# An antibody against a Psychrobacter peptidase, one candidate at a time

The target is a peptidase from Psychrobacter, or possibly one domain of it: MELLSVLATSTLLTLGATTSTLAFSATPTQNTQTQTAQTKVAQSTISIDHAINIAKRNAQGVVKSVEFDSDDNQYEVEFVSGTTNYEVELDAITGKIVKSKQKKLSTSDTQKYAPLTNAKVSLTQALKNANNTVKGQVTEAEFDTENGQPVYEVKIVKAGEKHKVYVDVNTGKVIKTKLD

The starting binder is an antibody Fv with a heavy and a light chain: VH: EVQLQESGPSLVKPSQTLSLTCSVTGDSITNSYWSWIRKFPGNKLEYMGYIDVDGDTYYHPSLKSRISITRDTSKNQHYLQLSSVTTEDTATYYCANPLGGYWGEGTLVTVSA VL: DIVLTQSPATLSVTPGDSVSLSCRASQSVSTYLHWYQQKSHESPRLLIKYASTLESGIPSRFSGSGSGTDFTLSINSVETEDFGMYFCQQILSDPDTFGGGTKLEIK

Computed backbone of the complex, before any changes:
Amino acid sequence: MELLSVLATSTLLTLGATTSTLAFSATPTQNTQTQTAQTKVAQSTISIDHAINIAKRNAQGVVKSVEFDSDDNQYEVEFVSGTTNYEVELDAITGKIVKSKQKKLSTSDTQKYAPLTNAKVSLTQALKNANNTVKGQVTEAEFDTENGQPVYEVKIVKAGEKHKVYVDVNTGKVIKTKLD
Amino acid sequence: EVQLQESGPSLVKPSQTLSLTCSVTGDSITNSYWSWIRKFPGNKLEYMGYIDVDGDTYYHPSLKSRISITRDTSKNQHYLQLSSVTTEDTATYYCANPLGGYWGEGTLVTVSA
Amino acid sequence: DIVLTQSPATLSVTPGDSVSLSCRASQSVSTYLHWYQQKSHESPRLLIKYASTLESGIPSRFSGSGSGTDFTLSINSVETEDFGMYFCQQILSDPDTFGGGTKLEIK
């Protein structure tokens, strides 16, 4: 299996919803839109899609989960390939991989994640489908089972409120939303 | 490049404890799980167990009462202990990380009075 | 425990021959089966992972196929460095188990 070098970077895309603040940074997008307030230490974080692509360099298989950890300004991305779980943490601003671990799945977890391996819709596509339904900032997505049905559970912050959006892994349809 | 090397005594008396060290270079042992596997005379391979990134262990049920796998992260080493050995424990012992395809050179341990 | 039965136990061939080695599992292991080569005085070397995926650095004359209970390792045009032992390993069900091996030897 080949290890690919780090990307020589172009941080073109931010998964981007309207956030409550926008910093001066790589994209000087000042606009006249009404902003809800002002600034905190807003960062030009890389998008979740970009984070997943960077993380693939140290992983194999399909994406099981992604989470933005605002306390550490890091993404945690997990992948499953066969009986192996790959866990990759990266700096959300620079994209530098800071931790990379491989863990053997138990027999039961290997079987639990078989539907993810066979899913017709990727977690990345599910993020887009969820964000089309609840427009906001995606902070977390993970494969799970809801009442025996394999889903992606996507967490989105919209107007300060946390939403959970459940996307069927084979049809890509949003089957449920829930205000948290 | 990851390398593994087993070390320990090549002769152990029955009823004693077999103790082996696996020294790992080229990566931190906290980045993956690490296995012990043995090959008996006659070419039979047996998966003995592993220690994972969190230090949790899995042991083959037939060995569970006699086996201990531990680690020292500061030395980048992990260890096999197998108690109450008999001549049936004579084998070549390997440490490995099968996920990455890395195996040590193996060390023959003979259990003999 | 899942028993893996490898056949034949020994296969005598001339360099240039193409061969197939069989591994049969006592119950389904899906595609969770690896193949290893072990030459005299060496440690095992991973050849094929997950039934059919060639490990990086392994020559393309090796290939794997099968799923469920019946698996095959194929070597197209055996070279002199290929002689040695070949083992299958199932990794679906704890404990992991190995087959008894096939010895590939020069005729």

Residues are numbered sequentially along each chain, without an antibody numbering scheme. All structures and binding effects here are computed rather than measured, so they may be mistaken.

The site centers on a lysine-rich target strand running from Lys99 to Lys104. Beside it are a loop containing Gly82 and Thr83, the strand residues that flank that loop, and a helix carrying Thr107 and Thr110. The heavy chain lies along the lysine-rich strand, while the light chain covers the loop and helix and reaches the target's Lys104. Each candidate is made from the best design so far, called the parent, and compared with it.

## The heavy chain along the lysine-rich strand

We begin with heavy V53P and heavy G100N. Val53 rests against the target's Lys101, and Gly100 has no lasting contact. The candidate ranks far higher and becomes the parent.

Heavy Pro53 lies against the target's Lys101, Gln102 and Lys103, and heavy Asn100 hydrogen-bonds to Gln102. Heavy Thr30 and Asn31 gain hydrogen bonds to the target's Lys99, and heavy Asp54 adds a salt bridge to Lys101, though light Tyr50 loses its bond to the target's Ser81 backbone. Proline may steady its loop while asparagine supplies a polar partner, but their contributions cannot be separated.

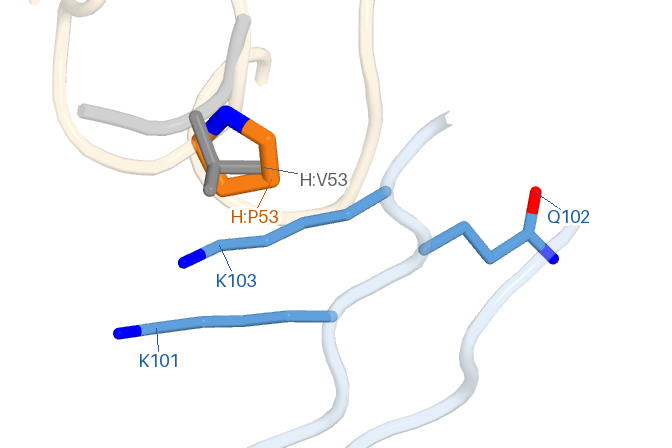
Heavy V53P beside the target's Lys101, Gln102 and Lys103, with the old side chain in gray, the new one in orange and target residues in blue. Each close-up shows one of several predicted models, with close polar atoms joined by dashes; the text follows the consensus of the predictions, so the two can differ.

## The light chain at the Gly82–Thr83 loop

The next candidate pairs light Y50S with heavy N31L. Tyr50 touches the target's Gly82 and hydrogen-bonds to the Thr83 backbone, while Asn31 bonds to Lys99 and pairs backbone to backbone with Gln102. Predicted affinity is much lower.

Light Ser50 makes no regular contact, probably because it is too short. Heavy Leu31 keeps the backbone pairing, but its side chain cannot hydrogen-bond, and both it and heavy Thr30 let go of the target's Lys99. Either mutation could account for the drop.

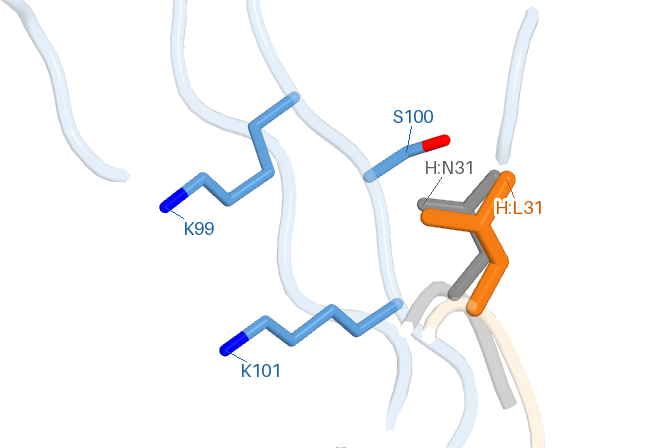
Heavy N31L with the target's Lys99, Ser100 and Lys101.

Light I91Y replaces an isoleucine that sits against the target's Thr83. This mutation is predicted to be very damaging. Tyr91 still touches Thr83, but light Tyr50 comes off the target's Gly82, and heavy Thr30 and Asn31 lose hydrogen bonds to Lys99. Losses so far apart suggest that the larger ring shifts how the whole antibody sits.

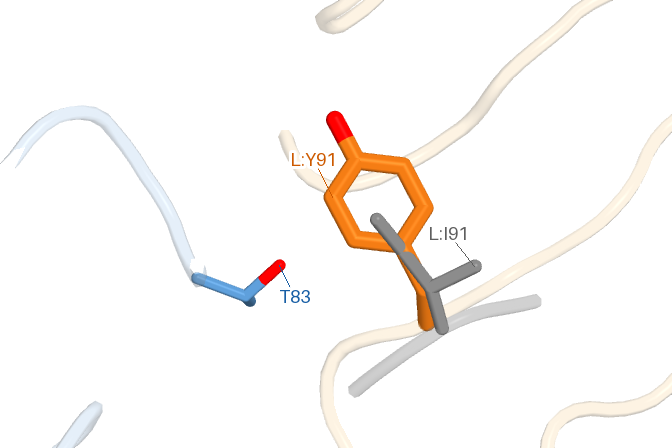
Light I91Y next to the target's Thr83.

## CDR-H1 and CDR-H2 around the target's Gln102

Heavy S32W and heavy P53N come together. Ser32 hydrogen-bonds to the target's Gln102, and Pro53 covers Lys101 through Lys103. The candidate is expected to be a much weaker binder, and it has no reliable modelled placement from which to read contacts. Tryptophan may crowd the space that serine fills, and asparagine lacks proline's rigidity.

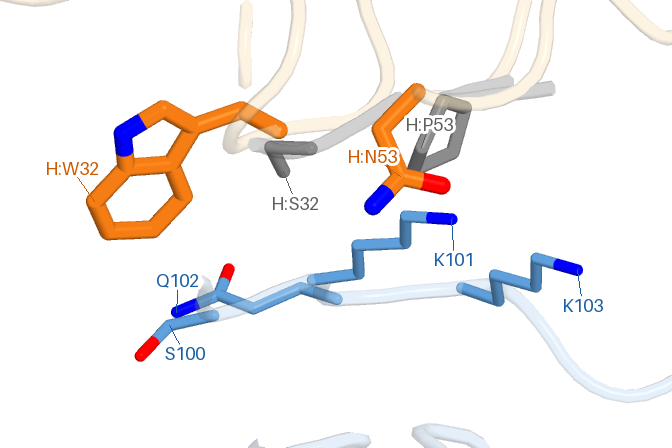
Heavy P53N and S32W laid onto the parent's pose, with the target's Ser100 through Lys103.

Another pair is heavy D54N with light Y50L. Asp54 forms salt bridges with the target's Lys101 and Lys103, while Tyr50 holds the Gly82–Thr83 loop. This candidate ranks far lower, and its position on the target is uncertain. Asparagine keeps roughly the shape of aspartate without the charge, and leucine lacks tyrosine's ring and hydroxyl, so both chains plausibly lose some hold.

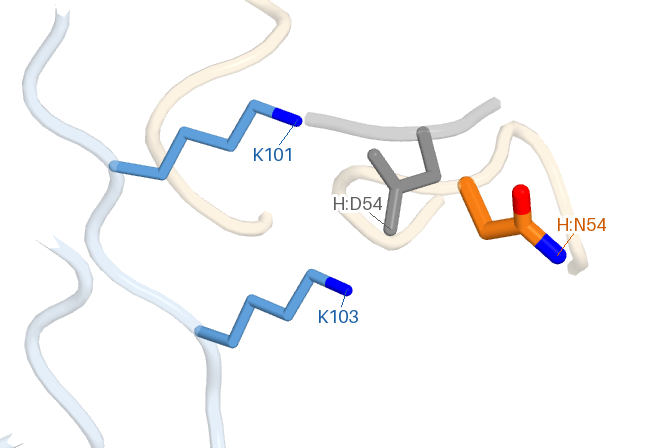
Heavy D54N laid onto the parent's pose, near the target's Lys101 and Lys103.

Heavy S32G, on its own, removes the side chain of the serine that bonds to the target's Gln102. Predicted affinity falls sharply, and no dependable complex emerges. Glycine has no hydroxyl and may also loosen the loop. Taken with the tryptophan candidate, this suggests that the position suits a small polar side chain.

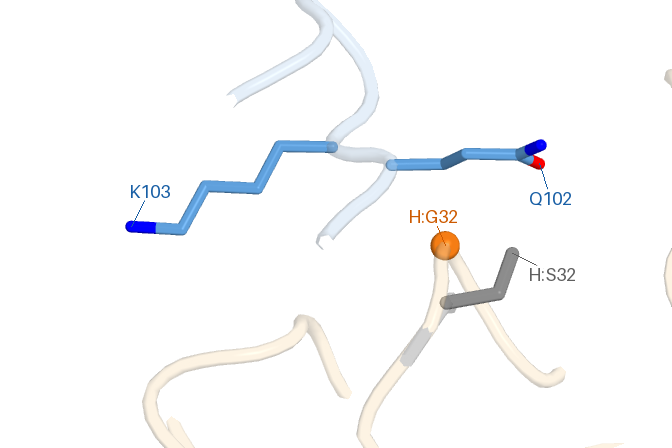
Heavy S32G laid onto the parent's pose, by the target's Gln102 and Lys103.

## CDR-H3 and the neighboring loops

Heavy L99N is combined with heavy Y58S. Leu99 leans on the target's Thr84, whereas Tyr58 has no persistent contact. The pair is predicted to be advantageous, and both mutations carry forward into the new parent.

Heavy Asn99 still rests on the target's Thr84 and now hydrogen-bonds to it and to Gln102. Light Tyr50 regains its bond to the target's Ser81 backbone, and heavy Ser58 stays out of contact. An amide among polar neighbors is the likelier explanation, although neither mutation is tested alone.

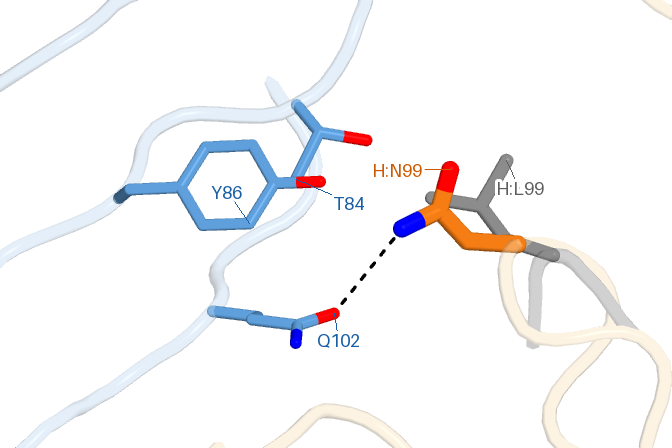
Heavy L99N among the target's Thr84, Tyr86 and Gln102.

Heavy N31G and heavy D54F change the asparagine that bonds to the target's Lys99 and Gln102 and the aspartate that pairs with Lys101 and Lys103. The result is expected to be a far weaker binder, with no trustworthy pose. Neither glycine nor phenylalanine offers a polar side chain to the lysines, which may explain the decline.

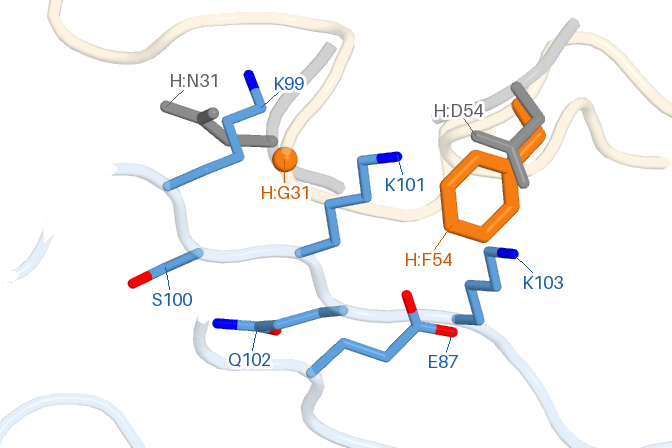
Heavy D54F and N31G laid onto the parent's pose, with the target's Glu87 and Lys99 through Lys103.

Next are heavy N99H and light Y32L. Asn99 bonds to the target's Thr84 and Gln102, and Tyr32 spans Gly82, Thr83 and Thr110. The candidate ranks lower.

Heavy His99 still touches the target's Thr84 but hydrogen-bonds only to Gln102. Light Leu32 keeps the loop contacts without reaching the target's Thr110, and light Tyr50 loses its bond to the Thr83 backbone. Heavy Tyr33 gains a hydrogen bond to the target's Thr84 and contact with Gln102, apparently too little to compensate.

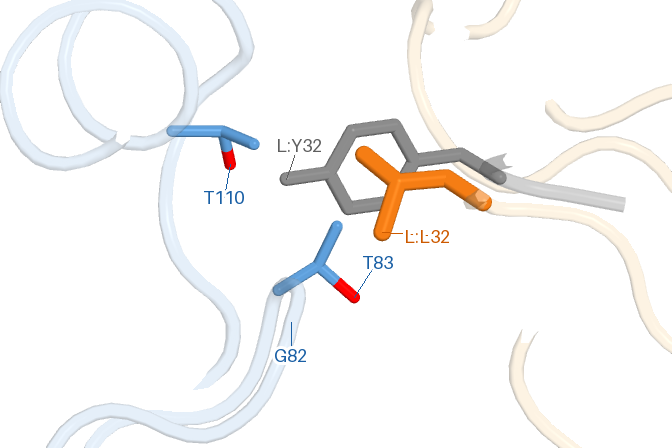
Light Y32L with the target's Gly82, Thr83 and Thr110.

Light Y32L appears again, this time with heavy N100L. In the parent, Tyr32 links the target's loop and helix, and Asn100 hydrogen-bonds to Gln102. The combination is predicted to be severely damaging, and the binding geometry is unresolved. The steeper fall hints that the amide at heavy position 100 matters, though the mutation shared by both candidates prevents a clean assignment.

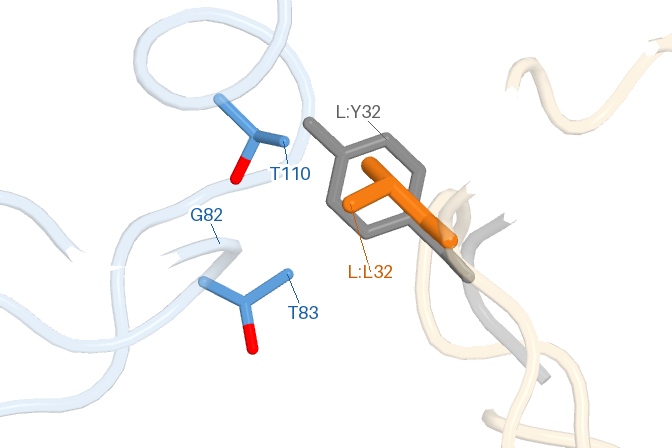
Light Y32L and the target's Gly82, Thr83 and Thr110.

## Around the target's Lys103 and Lys104

Heavy Y33F is paired with heavy D54S. Tyr33 lies along the target's Lys103 and Lys104 and makes a backbone hydrogen bond with Gln102, while Asp54 pairs with Lys101 and Lys103. Predicted affinity is far lower, and the antibody finds no convincing placement. Phenylalanine retains the ring and backbone, so the lost charge is the stronger suspect, but the tyrosine hydroxyl could matter too.

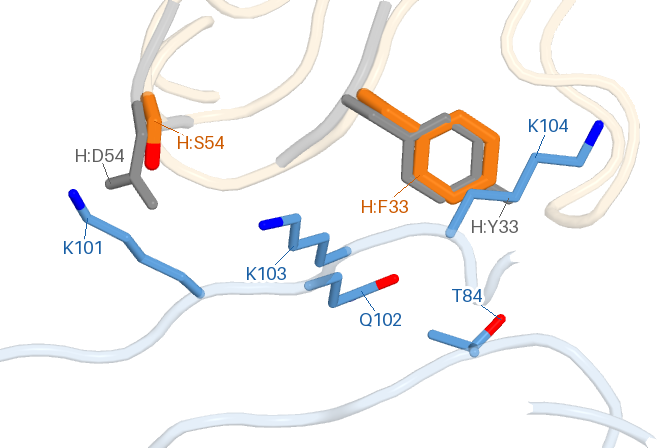
Heavy Y33F and D54S with the target's Thr84 and Lys101 through Lys104.

Light D94E comes with heavy P98L. Asp94 forms a salt bridge with the target's Lys104 and a backbone hydrogen bond to Thr107, and Pro98 has no stable contact. The pair is predicted to be tolerated, ranking about level with the parent, which stays in place.

Light Glu94 keeps the backbone bond but loses the salt bridge, heavy Leu98 makes no contact, and light Tyr50 releases the target's Ser81. That salt bridge may be dispensable, perhaps because light Asp96 also pairs with the target's Lys104.

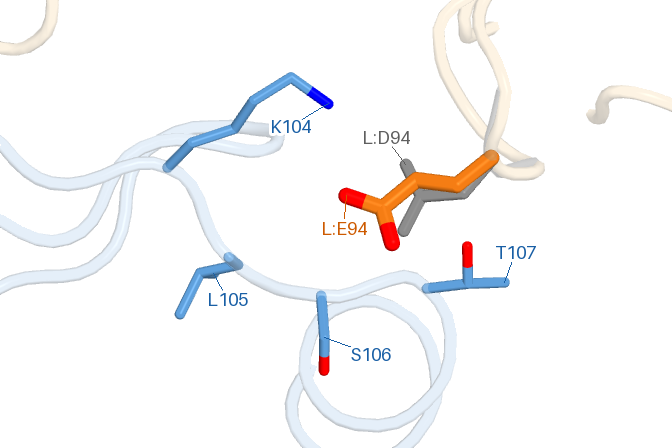
Light D94E beside the target's Lys104 through Thr107.

Heavy P53D puts an acid in place of the proline covering the target's Lys101, Gln102 and Lys103. The candidate is expected to be a weaker binder.

Asp53 does form salt bridges with Lys101 and Lys103, and heavy Asp52 gains one with Lys103. However, position 53 now packs only against Lys101, and heavy Tyr33 loses its backbone bond with the target's Gln102. A close fit along the strand seems to be worth more here than extra charge pairs, which must compete with water.

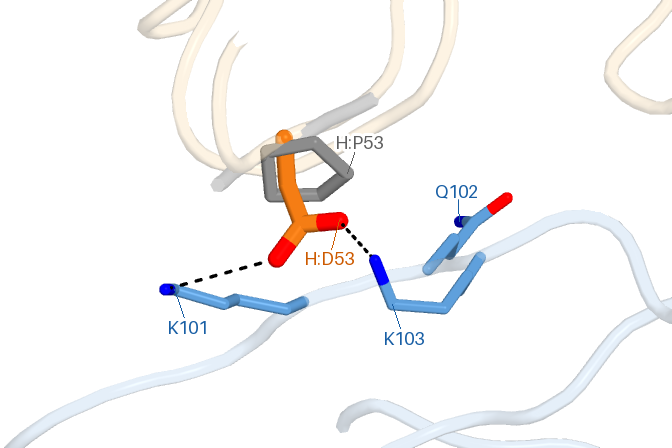
Heavy P53D against the target's Lys101, Gln102 and Lys103.

## Heavy position 34 and the lysine-facing aspartates

Heavy W34Y changes a tryptophan that has no sustained contact with the target. It ranks higher and becomes the parent. Tyr34 makes no contact either, and light Tyr50 loses its bond to the target's Ser81, so the contacts do not explain the gain. An indirect effect on the shape of CDR-H1 is possible.

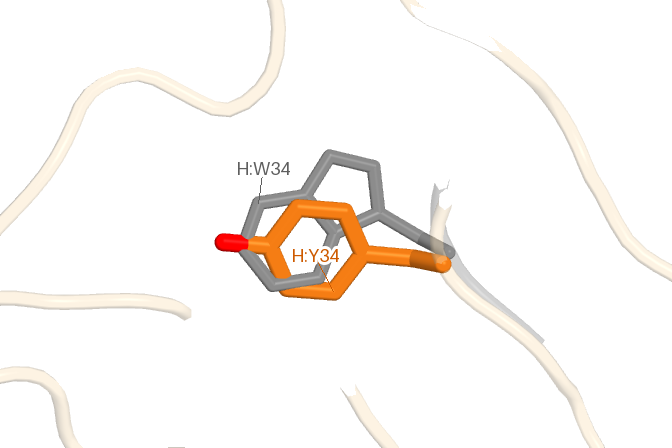
Heavy W34Y, with no target residue close enough to be drawn.

Light D96N alters an aspartate that forms a salt bridge with the target's Lys104. Here predicted affinity is lower. Asn96 still hydrogen-bonds to that lysine, and since the side chains are nearly the same shape, the missing charge is the likely cause.

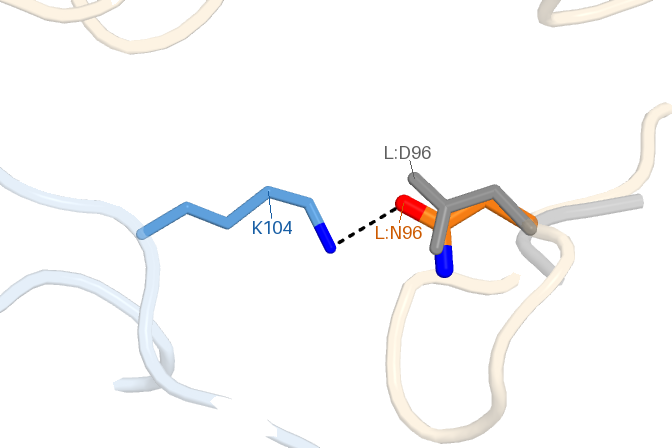
Light D96N facing the target's Lys104.

Heavy D54Q swaps the aspartate paired with the target's Lys101 and Lys103 for a longer, neutral amide. It is predicted to be highly damaging, leaving no well-defined complex. This candidate isolates position 54 and agrees with those carrying asparagine, phenylalanine or serine there: each removes the negative charge, and each ranks far lower.

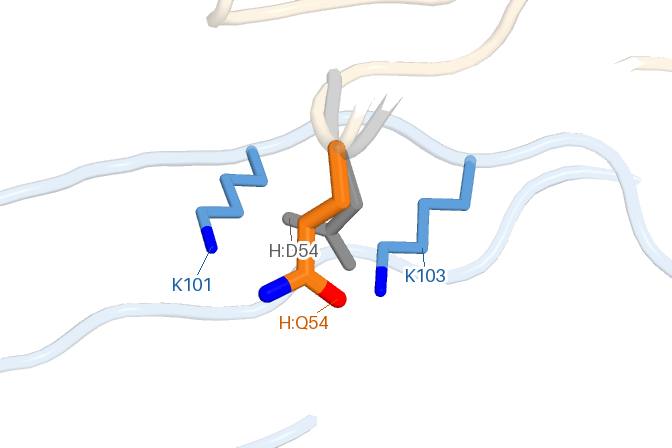
Heavy D54Q laid onto the parent's pose, with the target's Lys101 and Lys103.

## The whole interface

The best design carries heavy W34Y, V53P, Y58S, L99N and G100N, with the light chain unchanged: VH: EVQLQESGPSLVKPSQTLSLTCSVTGDSITNSYYSWIRKFPGNKLEYMGYIDPDGDTSYHPSLKSRISITRDTSKNQHYLQLSSVTTEDTATYYCANPNNGYWGEGTLVTVSA VL: DIVLTQSPATLSVTPGDSVSLSCRASQSVSTYLHWYQQKSHESPRLLIKYASTLESGIPSRFSGSGSGTDFTLSINSVETEDFGMYFCQQILSDPDTFGGGTKLEIK

It ranks far higher than the starting antibody, and its interface is predicted with confidence. In this model, heavy Asn99 also hydrogen-bonds to the target's Tyr86.

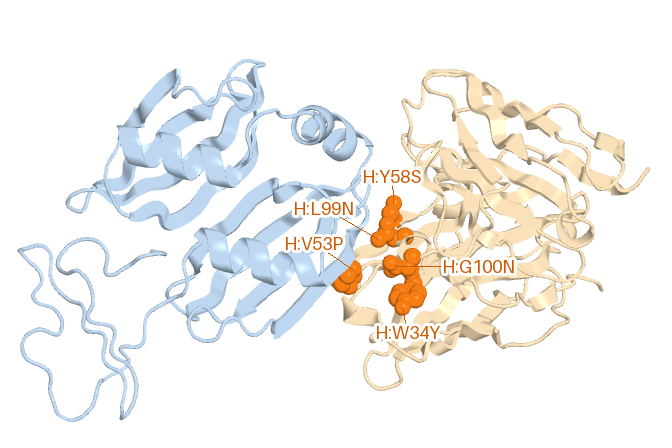
The whole final complex, with the target in pale blue, the binder in pale orange and side chains that differ from the start as orange spheres.

The predictions favor a binder that meets the target's lysines with well-placed acids, above all heavy Asp54 for Lys101 and Lys103, and also light Asp96 for Lys104. Around the target's Gln102, they favor compact hydrogen-bonding side chains: serine at heavy 32 and, on evidence from paired mutations, asparagine at heavy 99 and 100. Heavy Thr30 and Asn31 provide polar partners for the target's Lys99.

Close packing completes the modelled interface. Heavy Pro53 and Tyr33 follow the lysine-rich strand, while light Tyr32, Tyr50 and Ile91 cover the target's Gly82–Thr83 loop, although those tyrosines are only ever changed in pairs of mutations. Tyrosine is favored over tryptophan at heavy 34 for reasons that remain unclear.

The changes to avoid, by these predictions, are neutralizing heavy Asp54 or light Asp96, stripping the side chain from heavy Ser32, putting a bulky ring at light 91, and trading the fit of heavy Pro53 for more charge.